The chemical problem at this site is to cover aromatic side chains while satisfying the charged and polar groups right beside them. They share a mostly helical patch on the sulfurtransferase-like selenium metabolism protein YedF from a candidate division TA06 bacterium, and the binder is a nanobody. All structures and binding effects here are computed, not measured.

Target sequence: MVLGLFTRRSGEWRAERMNVGNVVFLNKDRIGHGEDELGKILMKAFLTNVLAVEPLPTHIAFMNSGVKLTVSGSEVLDILKEMEKKNVGLLVCGTCLDYFGIKDKLGVGKVSNQNEIVKTFIAASKVITV

Starting nanobody: QVQLQESGGGLVQAGGSLRLSCAASGNTFSLSTMGWYRQAPGKERELVASIARAGGANYADSVKGRFTISRDNAKNTVYLQMNSLKPEDTAVYYCAAARFYSSGRYYYDEEYYPYWGQGTQVTVSS

Folding the sequences together gives this model.
Amino acid sequence: MVLGLFTRRSGEWRAERMNVGNVVFLNKDRIGHGEDELGKILMKAFLTNVLAVEPLPTHIAFMNSGVKLTVSGSEVLDILKEMEKKNVGLLVCGTCLDYFGIKDKLGVGKVSNQNEIVKTFIAASKVITV
Amino acid sequence: QVQLQESGGGLVQAGGSLRLSCAASGNTFSLSTMGWYRQAPGKERELVASIARAGGANYADSVKGRFTISRDNAKNTVYLQMNSLKPEDTAVYYCAAARFYSSGRYYYDEEYYPYWGQGTQVTVSS
Repeated sequence: MVLGLFTRRSGEWRAERMNVGNVVFLNKDRIGHGEDELGKILMKAFLTNVLAVEPLPTHIAFMNSGVKLTVSGSEVLDILKEMEKKNVGLLVCGTCLDYFGIKDKLGVGKVSNQNEIVKTFIAASKVITV
Repeated sequence: QVQLQESGGGLVQAGGSLRLSCAASGNTFSLSTMGWYRQAPGKERELVASIARAGGANYADSVKGRFTISRDNAKNTVYLQMNSLKPEDTAVYYCAAARFYSSGRYYYDEEYYPYWGQGTQVTVSS
């Protein structure tokens, strides 16, 4: 339940549900099953449009191969840096970074854990995954 | 608790090769990065090579092109193939391992690795 503001309409008091925002969850470095090249093209297009279409999510969470999007050499690194400058929280799974051995190459966002990411999902109005 | 057991050390002539093995036993669930350190007499222990669970490897500059680290996750074993050995490679070689939930440290910090083997001697003669 999102904490809301109280407003008055037609002589009645109503709690107005406050939208605490949306979270994007990326658990892969490409979109969909099938062609890997197309999936990478779609991921870049998706993130470009997340940045361009308001409102911005409050957070993006990265798990599994999705953490590869946040490290040096990623084709979407500049897009994610722009989101970070606009106060989008970038939560990057530390376990996943350790698994791939790329934790020292993190280029954007912060190393996070399952507890923080789960709390972020629970607090969200909706979680969008692709 | 994890136990690490090194093997494969010994005496070899300069230019020769050795292959070290390190088998992990006990509670090996969630073991992540494994690595090889070495300590020559009178020197500090130094990272030689590390390997992530997914297979990404890192090497000290002094061994690049000569040493290869690899791992068999099914056997919880890490290997170090040492080619073109030099007298300066003479040291005790230690296996080290970390879990995924390590602190904010990185693979090149000794404190990243809570588990260590007892070491195996490598001696390279001229």

Numbering is sequential along each chain, with no antibody scheme. In the nanobody's CDR2, Arg53 and Ala54 rest against target Tyr99; Ala54 also makes a backbone-to-backbone hydrogen bond with it and touches target Phe100. In CDR3, the binder's own Phe100 covers target Thr95 and Tyr99, Tyr106 lies against target Lys103 and Asp104, Tyr107 meets target Asp104, and Tyr112 hydrogen-bonds to target Asp98. This design is the first incumbent, meaning the best so far, and every substitution is in the binder.

The Ala52Gly, Tyr112Ile variant is set against the incumbent, and its predicted binding is far inferior. Ala52 only grazes target Asp98 through Gly101, whereas Tyr112 donates a hydrogen bond that an isoleucine side chain cannot supply. No reliable pose emerges. The missing hydroxyl is a plausible cause, though glycine may also loosen CDR2.

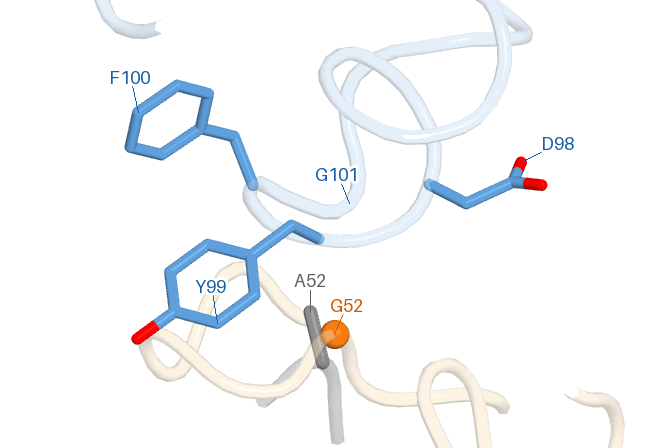
Ala52Gly beside target Asp98, Tyr99, Phe100 and Gly101, with the old side chain gray, the new residue orange and target residues blue. Throughout, dashed lines are the polar contacts of just the one model drawn; the description keeps to bonds found in a majority of the models.

Phe100Leu with Tyr101Gly is predicted to leave the stability of the complex about unchanged. Leucine still covers target Thr95 and Tyr99 and also reaches Asp98, while binder position 101 stays at the fringe. An aliphatic side chain apparently can replace the ring in this setting, but the incumbent stays.

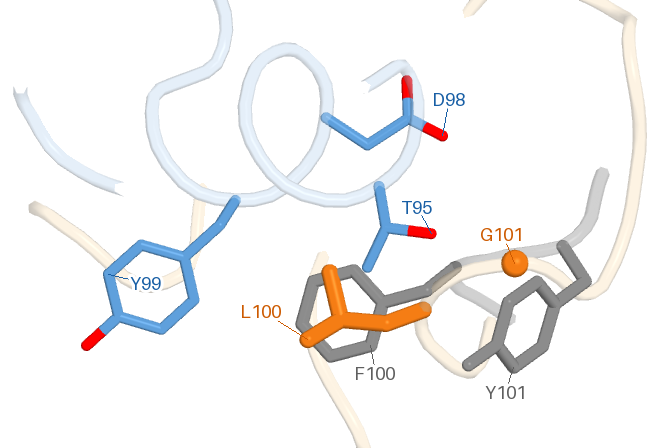
Phe100Leu and Tyr101Gly with target Thr95, Asp98 and Tyr99.

In the mutant Phe100Gly, Ser102Arg, Tyr106Leu, modelled binding is greatly diminished, with no trustworthy pose. Glycine removes the side chain covering target Thr95 and Tyr99, leucine replaces the ring against target Lys103 and Asp104, and arginine brings positive charge near that lysine. Any of these could be responsible.

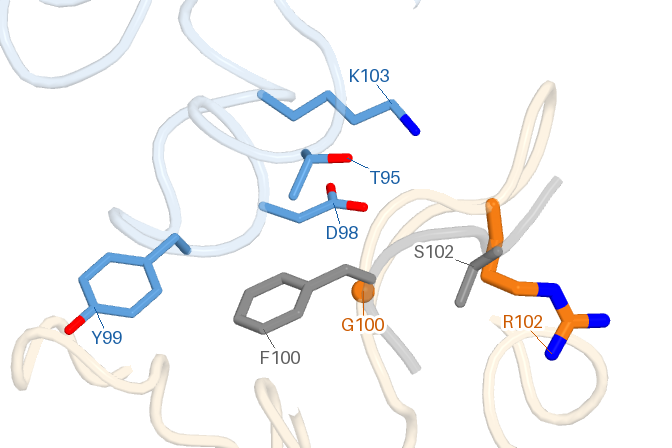
Ser102Arg and Phe100Gly with target Thr95, Asp98, Tyr99 and Lys103.

The predicted affinity conferred by Ser32Asp, Thr33Lys and Arg53Lys trails the incumbent's by a wide margin. Ser32 and Thr33 in CDR1 both brush target Asp98, so the new aspartate may be repelled, and Lys53 lacks arginine's flat guanidinium group to lay against target Tyr99. Without a dependable pose, both ideas are conjecture.

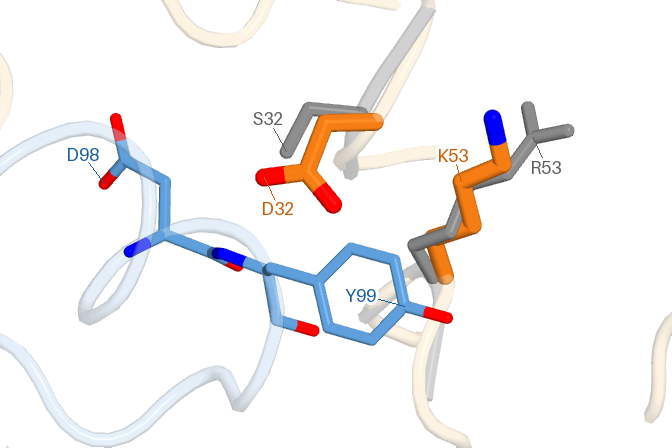
Ser32Asp and Arg53Lys laid onto the earlier design's pose, near target Asp98 and Tyr99.

Set against the incumbent, the Ala52Met, Tyr107Asn variant is computed to bind far worse and cannot be placed with confidence. Ala52 already skims the target, so methionine may not fit there, while asparagine offers target Asp104 much less surface than Tyr107 does.

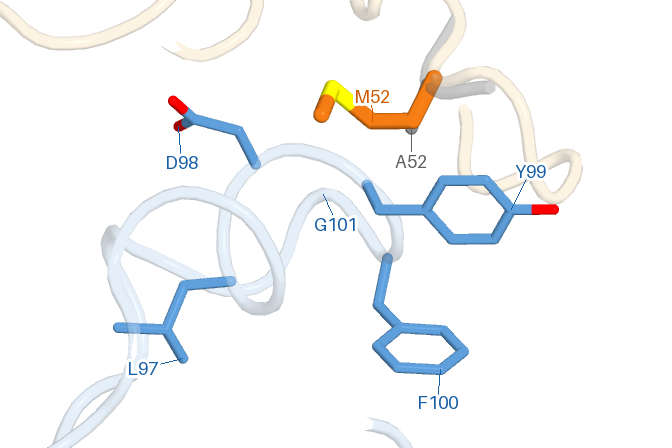
Ala52Met laid onto the earlier design's pose, beside target Leu97 through Gly101.

The expected outcome of Ser32Asn with Ala54Met is a strongly destabilized complex, with no convincing pose. Binder Ser32 is peripheral, but Ala54 sits against target Tyr99 and Phe100. A long side chain there could push the hydrogen-bonded backbones apart, although the pair does not isolate that effect.

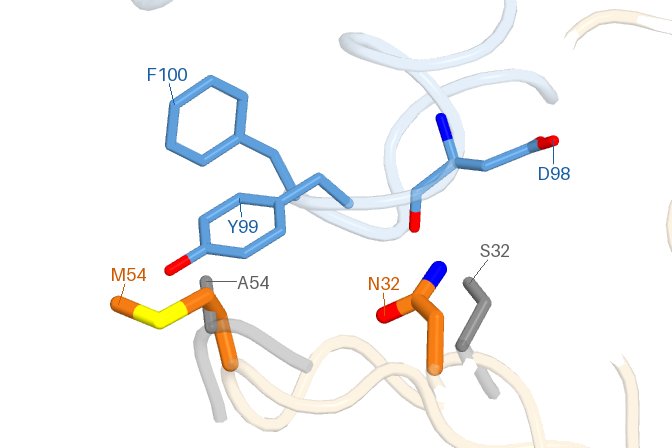
Ala54Met and Ser32Asn with target Asp98, Tyr99 and Phe100.

In the mutant Tyr101Pro, Arg105Ser, Asp109Glu, predicted binding is enhanced. Where Arg105 only brushes target Lys103, Ser105 hydrogen-bonds to it through the backbone. Pro101 grazes target Thr95 as the tyrosine does, and binder position 109 makes no lasting contact. The unchanged binder Ser102 now nestles against target Gly94 and makes a backbone hydrogen bond to Thr95. Proline may preorganize the loop, and removing arginine may ease repulsion from the lysine. All three substitutions carry forward.

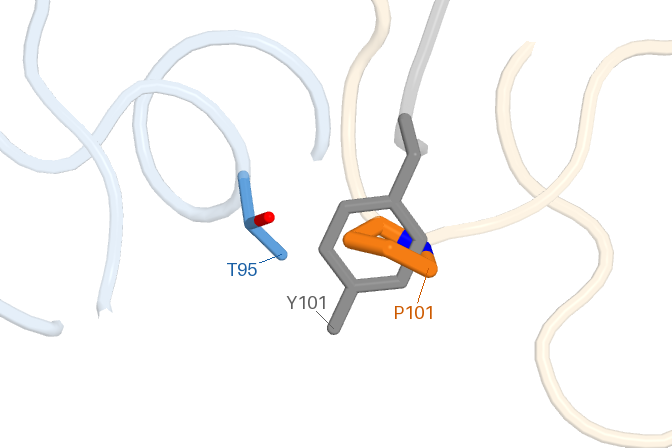
Tyr101Pro beside target Thr95.

The computed affinity conferred by Arg53Leu, Phe100Leu and Ser102Asn trails that of the new incumbent. Both leucines keep their packing, but Leu53 lacks the backbone bond that Arg53 now makes with target Tyr99. Ser102 engages target Gly94, Thr95, Asp98 and Lys103, whereas asparagine merely brushes Asp98. Since Phe100Leu is tolerated in an earlier pairing, the lost polar contacts seem the likelier cause.

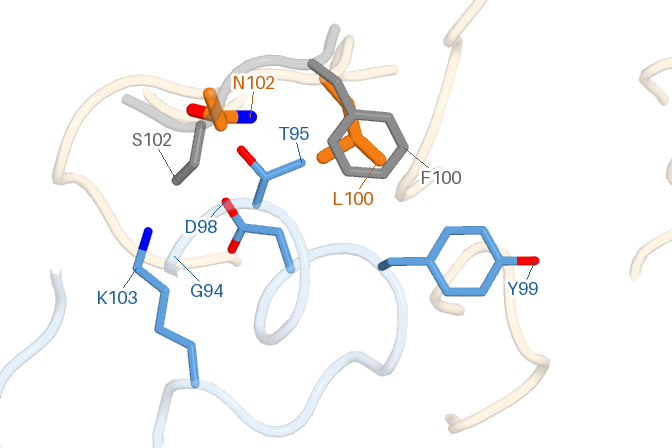
Phe100Leu and Ser102Asn with target Gly94, Thr95, Asp98, Tyr99 and Lys103.

The Pro101Tyr, Ser105Gly variant is compared with the incumbent, and its modelled binding is inferior. Tyrosine makes fuller contact with target Thr95, and glycine keeps the backbone bond to target Lys103. However, binder Ser102 loses its packing against target Gly94 and its bonds to Thr95 and Asp98, suggesting that the cost lies in loop shape.

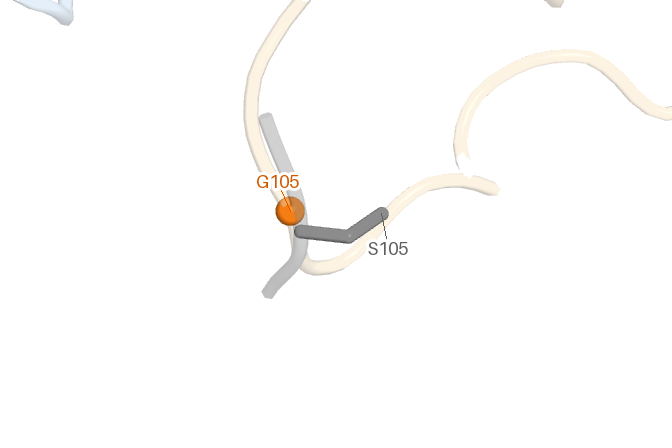
Ser105Gly, with no target residue close enough to be drawn.

Ser103Glu with Tyr112Lys is predicted to destabilize the complex severely, leaving no reliable pose. In the incumbent, the Ser103 backbone bonds to target Lys103, and Tyr112 both touches and bonds to target Asp98. The new charges look complementary on paper, but presumably cannot make up for the fit of the residues they replace.

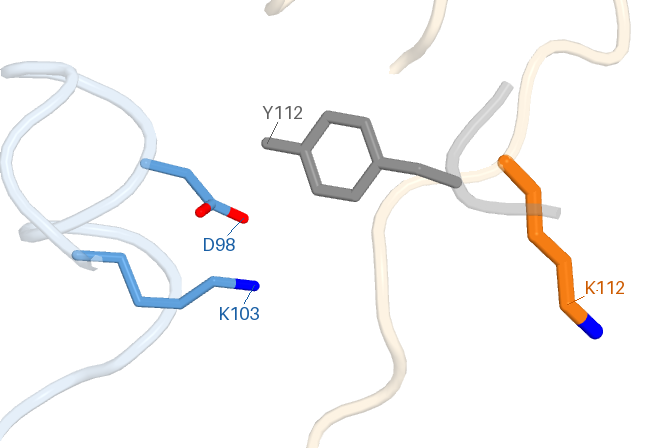
Tyr112Lys with target Asp98 and Lys103.

For the mutant Ser105Gly, Tyr106Arg, computed binding is diminished. Gly105 retains its backbone bond. Arg106 stays against target Lys103, bonds to its backbone and forms a salt bridge with target Asp104. Meanwhile binder Ser102 leaves target Gly94, and binder Ser103 loses its bond to target Lys103. Those losses, with the cost of desolvating charges, may outweigh the salt bridge.

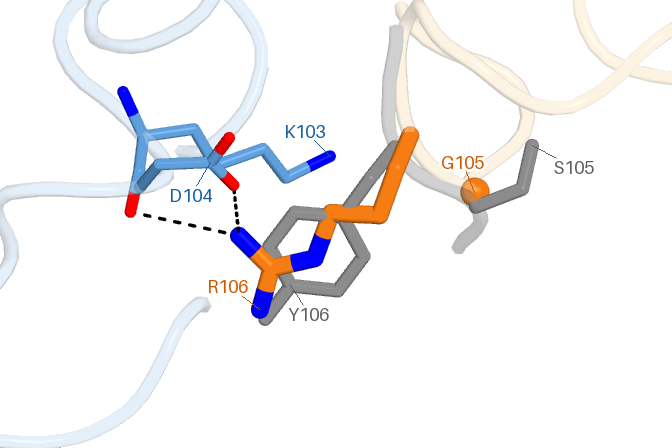
Tyr106Arg and Ser105Gly with target Lys103 and Asp104.

The affinity expected from Arg53Tyr with Tyr107Arg falls short of the incumbent's. Tyr53 still lies against target Tyr99 but lacks the backbone bond. Arg107 gives up tyrosine's packing and hydrogen bond at target Asp104, instead touching target Gly101 and bonding to its backbone. Binder Ser102 also shifts its packing from target Gly94 to Asp98. The new contacts apparently do not repay the old.

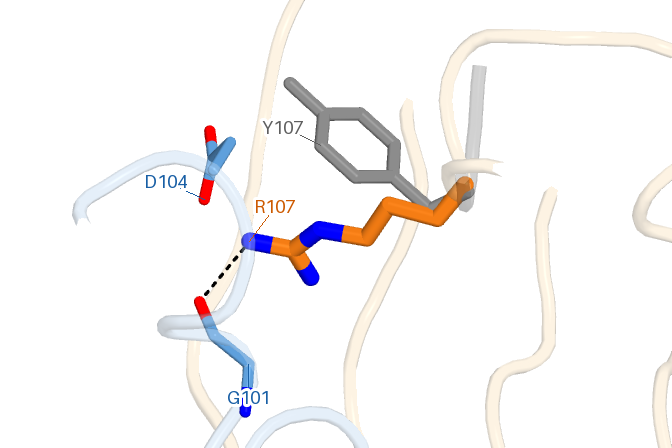
Tyr107Arg with target Gly101 and Asp104.

Against the incumbent, the Phe100Pro, Ser105Arg, Glu109Asp variant shows inferior predicted binding. Pro100 keeps target Thr95 and Asp98 but no longer reaches Tyr99. Arg105 preserves the backbone bond to target Lys103, and Asp109 stays out of contact. Binder Ser102 loses its hold on target Gly94, Thr95 and Lys103, so reduced aromatic coverage and a reshaped loop could both contribute.

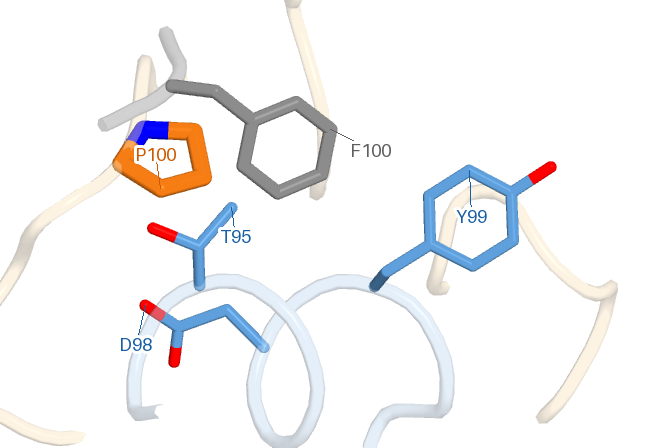
Phe100Pro with target Thr95, Asp98 and Tyr99.

The modelled outcome of Ala54Pro, Tyr107Phe and Tyr112Lys is a greatly destabilized complex with no credible pose. Each substitution threatens a hydrogen bond. Proline removes the amide hydrogen where the binder backbone meets target Tyr99, phenylalanine lacks the hydroxyl for target Asp104, and lysine replaces the phenol at target Asp98. Their shares cannot be separated.

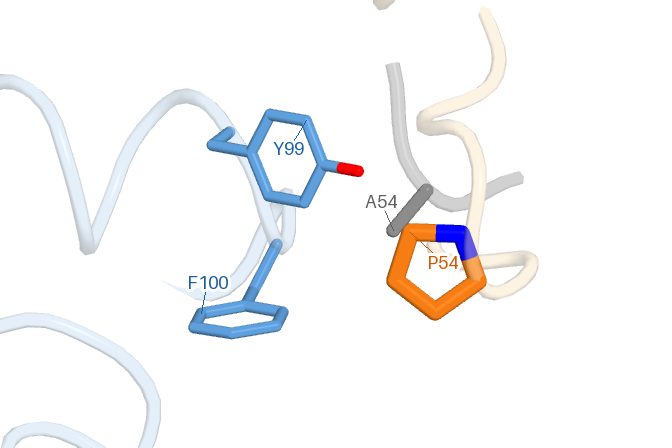
Ala54Pro beside target Tyr99 and Phe100.

In the mutant Ser32Gly, Thr33Gly, predicted binding is enhanced. Neither glycine makes steady contact, and Thr33's light touch on target Asp98 disappears. Elsewhere, binder Tyr107 settles against target Gly101 and binder Tyr108 bonds to target Asp104, so trimming CDR1 may let CDR3 reseat. Binder Ser102 gives up its packing against target Gly94 and its bonds to Thr95 and Lys103, which suggests these are dispensable when other contacts compensate. Both glycines carry forward.

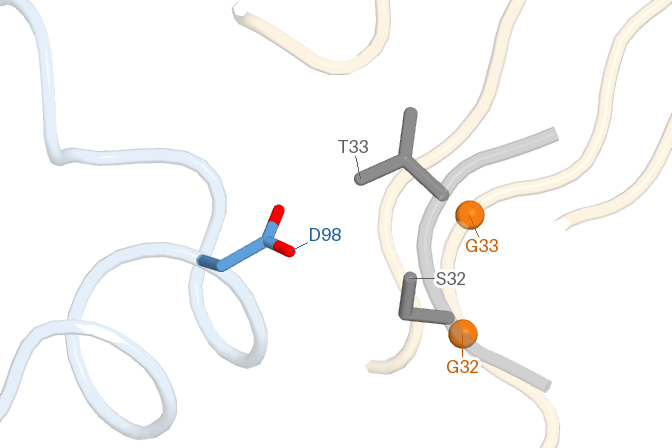
Thr33Gly and Ser32Gly with target Asp98.

The computed affinity conferred by Ser102Pro, Gly104Arg and Ser105Arg lags far behind that of the new incumbent, and no pose is dependable. Proline removes the Ser102 hydroxyl that still bonds to target Asp98, while the arginines add bulk and like charge near target Lys103. Either change could unseat the loop.

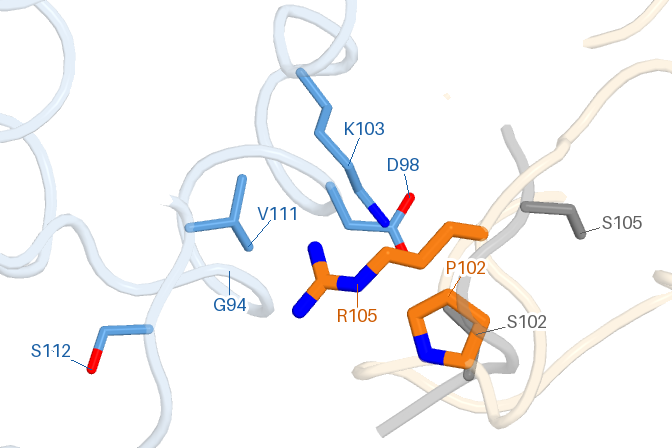
Ser105Arg and Ser102Pro laid onto the earlier design's pose, with target Gly94, Asp98, Lys103, Val111 and Ser112.

The Gly56Ala, Glu111Asp variant is set against the incumbent, and its predicted binding is superior. Unlike glycine, Ala56 lightly touches target Phe100 and Gly101, while binder position 111 has no steady contact in either form. The methyl group may fill a little space or stiffen CDR2, but such faint contacts do not really explain the gain. Both substitutions are kept.

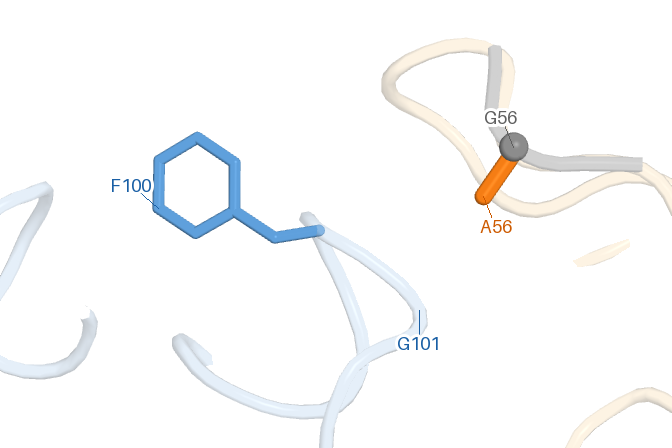
Gly56Ala beside target Phe100 and Gly101.

That variant is the best overall, with a confidently modelled interface and far better predicted binding than the start. It carries Ser32Gly, Thr33Gly, Gly56Ala, Tyr101Pro, Arg105Ser, Asp109Glu and Glu111Asp.

Final nanobody: QVQLQESGGGLVQAGGSLRLSCAASGNTFSLGGMGWYRQAPGKERELVASIARAGAANYADSVKGRFTISRDNAKNTVYLQMNSLKPEDTAVYYCAAARFPSSGSYYYEEDYYPYWGQGTQVTVSS

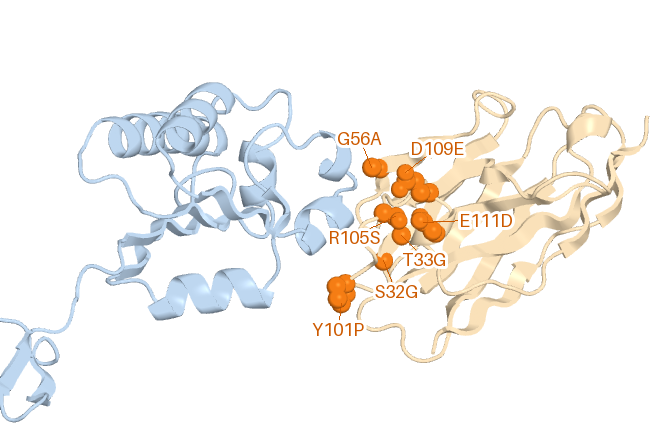
The whole final complex, with the target pale blue, the binder pale orange and side chains that differ from the start as orange spheres.

The predictions favor keeping the main contacts and tuning the residues around them. On target Tyr99, that means binder Arg53, a small Ala54 with its backbone free to bond, and a sizeable hydrophobic side chain at binder position 100, where phenylalanine and probably leucine serve. The target's acids are met by hydroxyls: binder Ser102 and Tyr112 for Asp98, and binder Tyr108 for Asp104. The rings of binder Tyr106 and Tyr107 cover target Lys103, Asp104 and Gly101.

Around that core, the predictions favor small residues at binder positions 32, 33, 56 and 105 and proline at 101, though all are judged only in combinations. They disfavor variants that add bulk at binder positions 52 or 54, crowd arginines near target Lys103, or trade the contacting tyrosines for charged side chains, even when a salt bridge is on offer.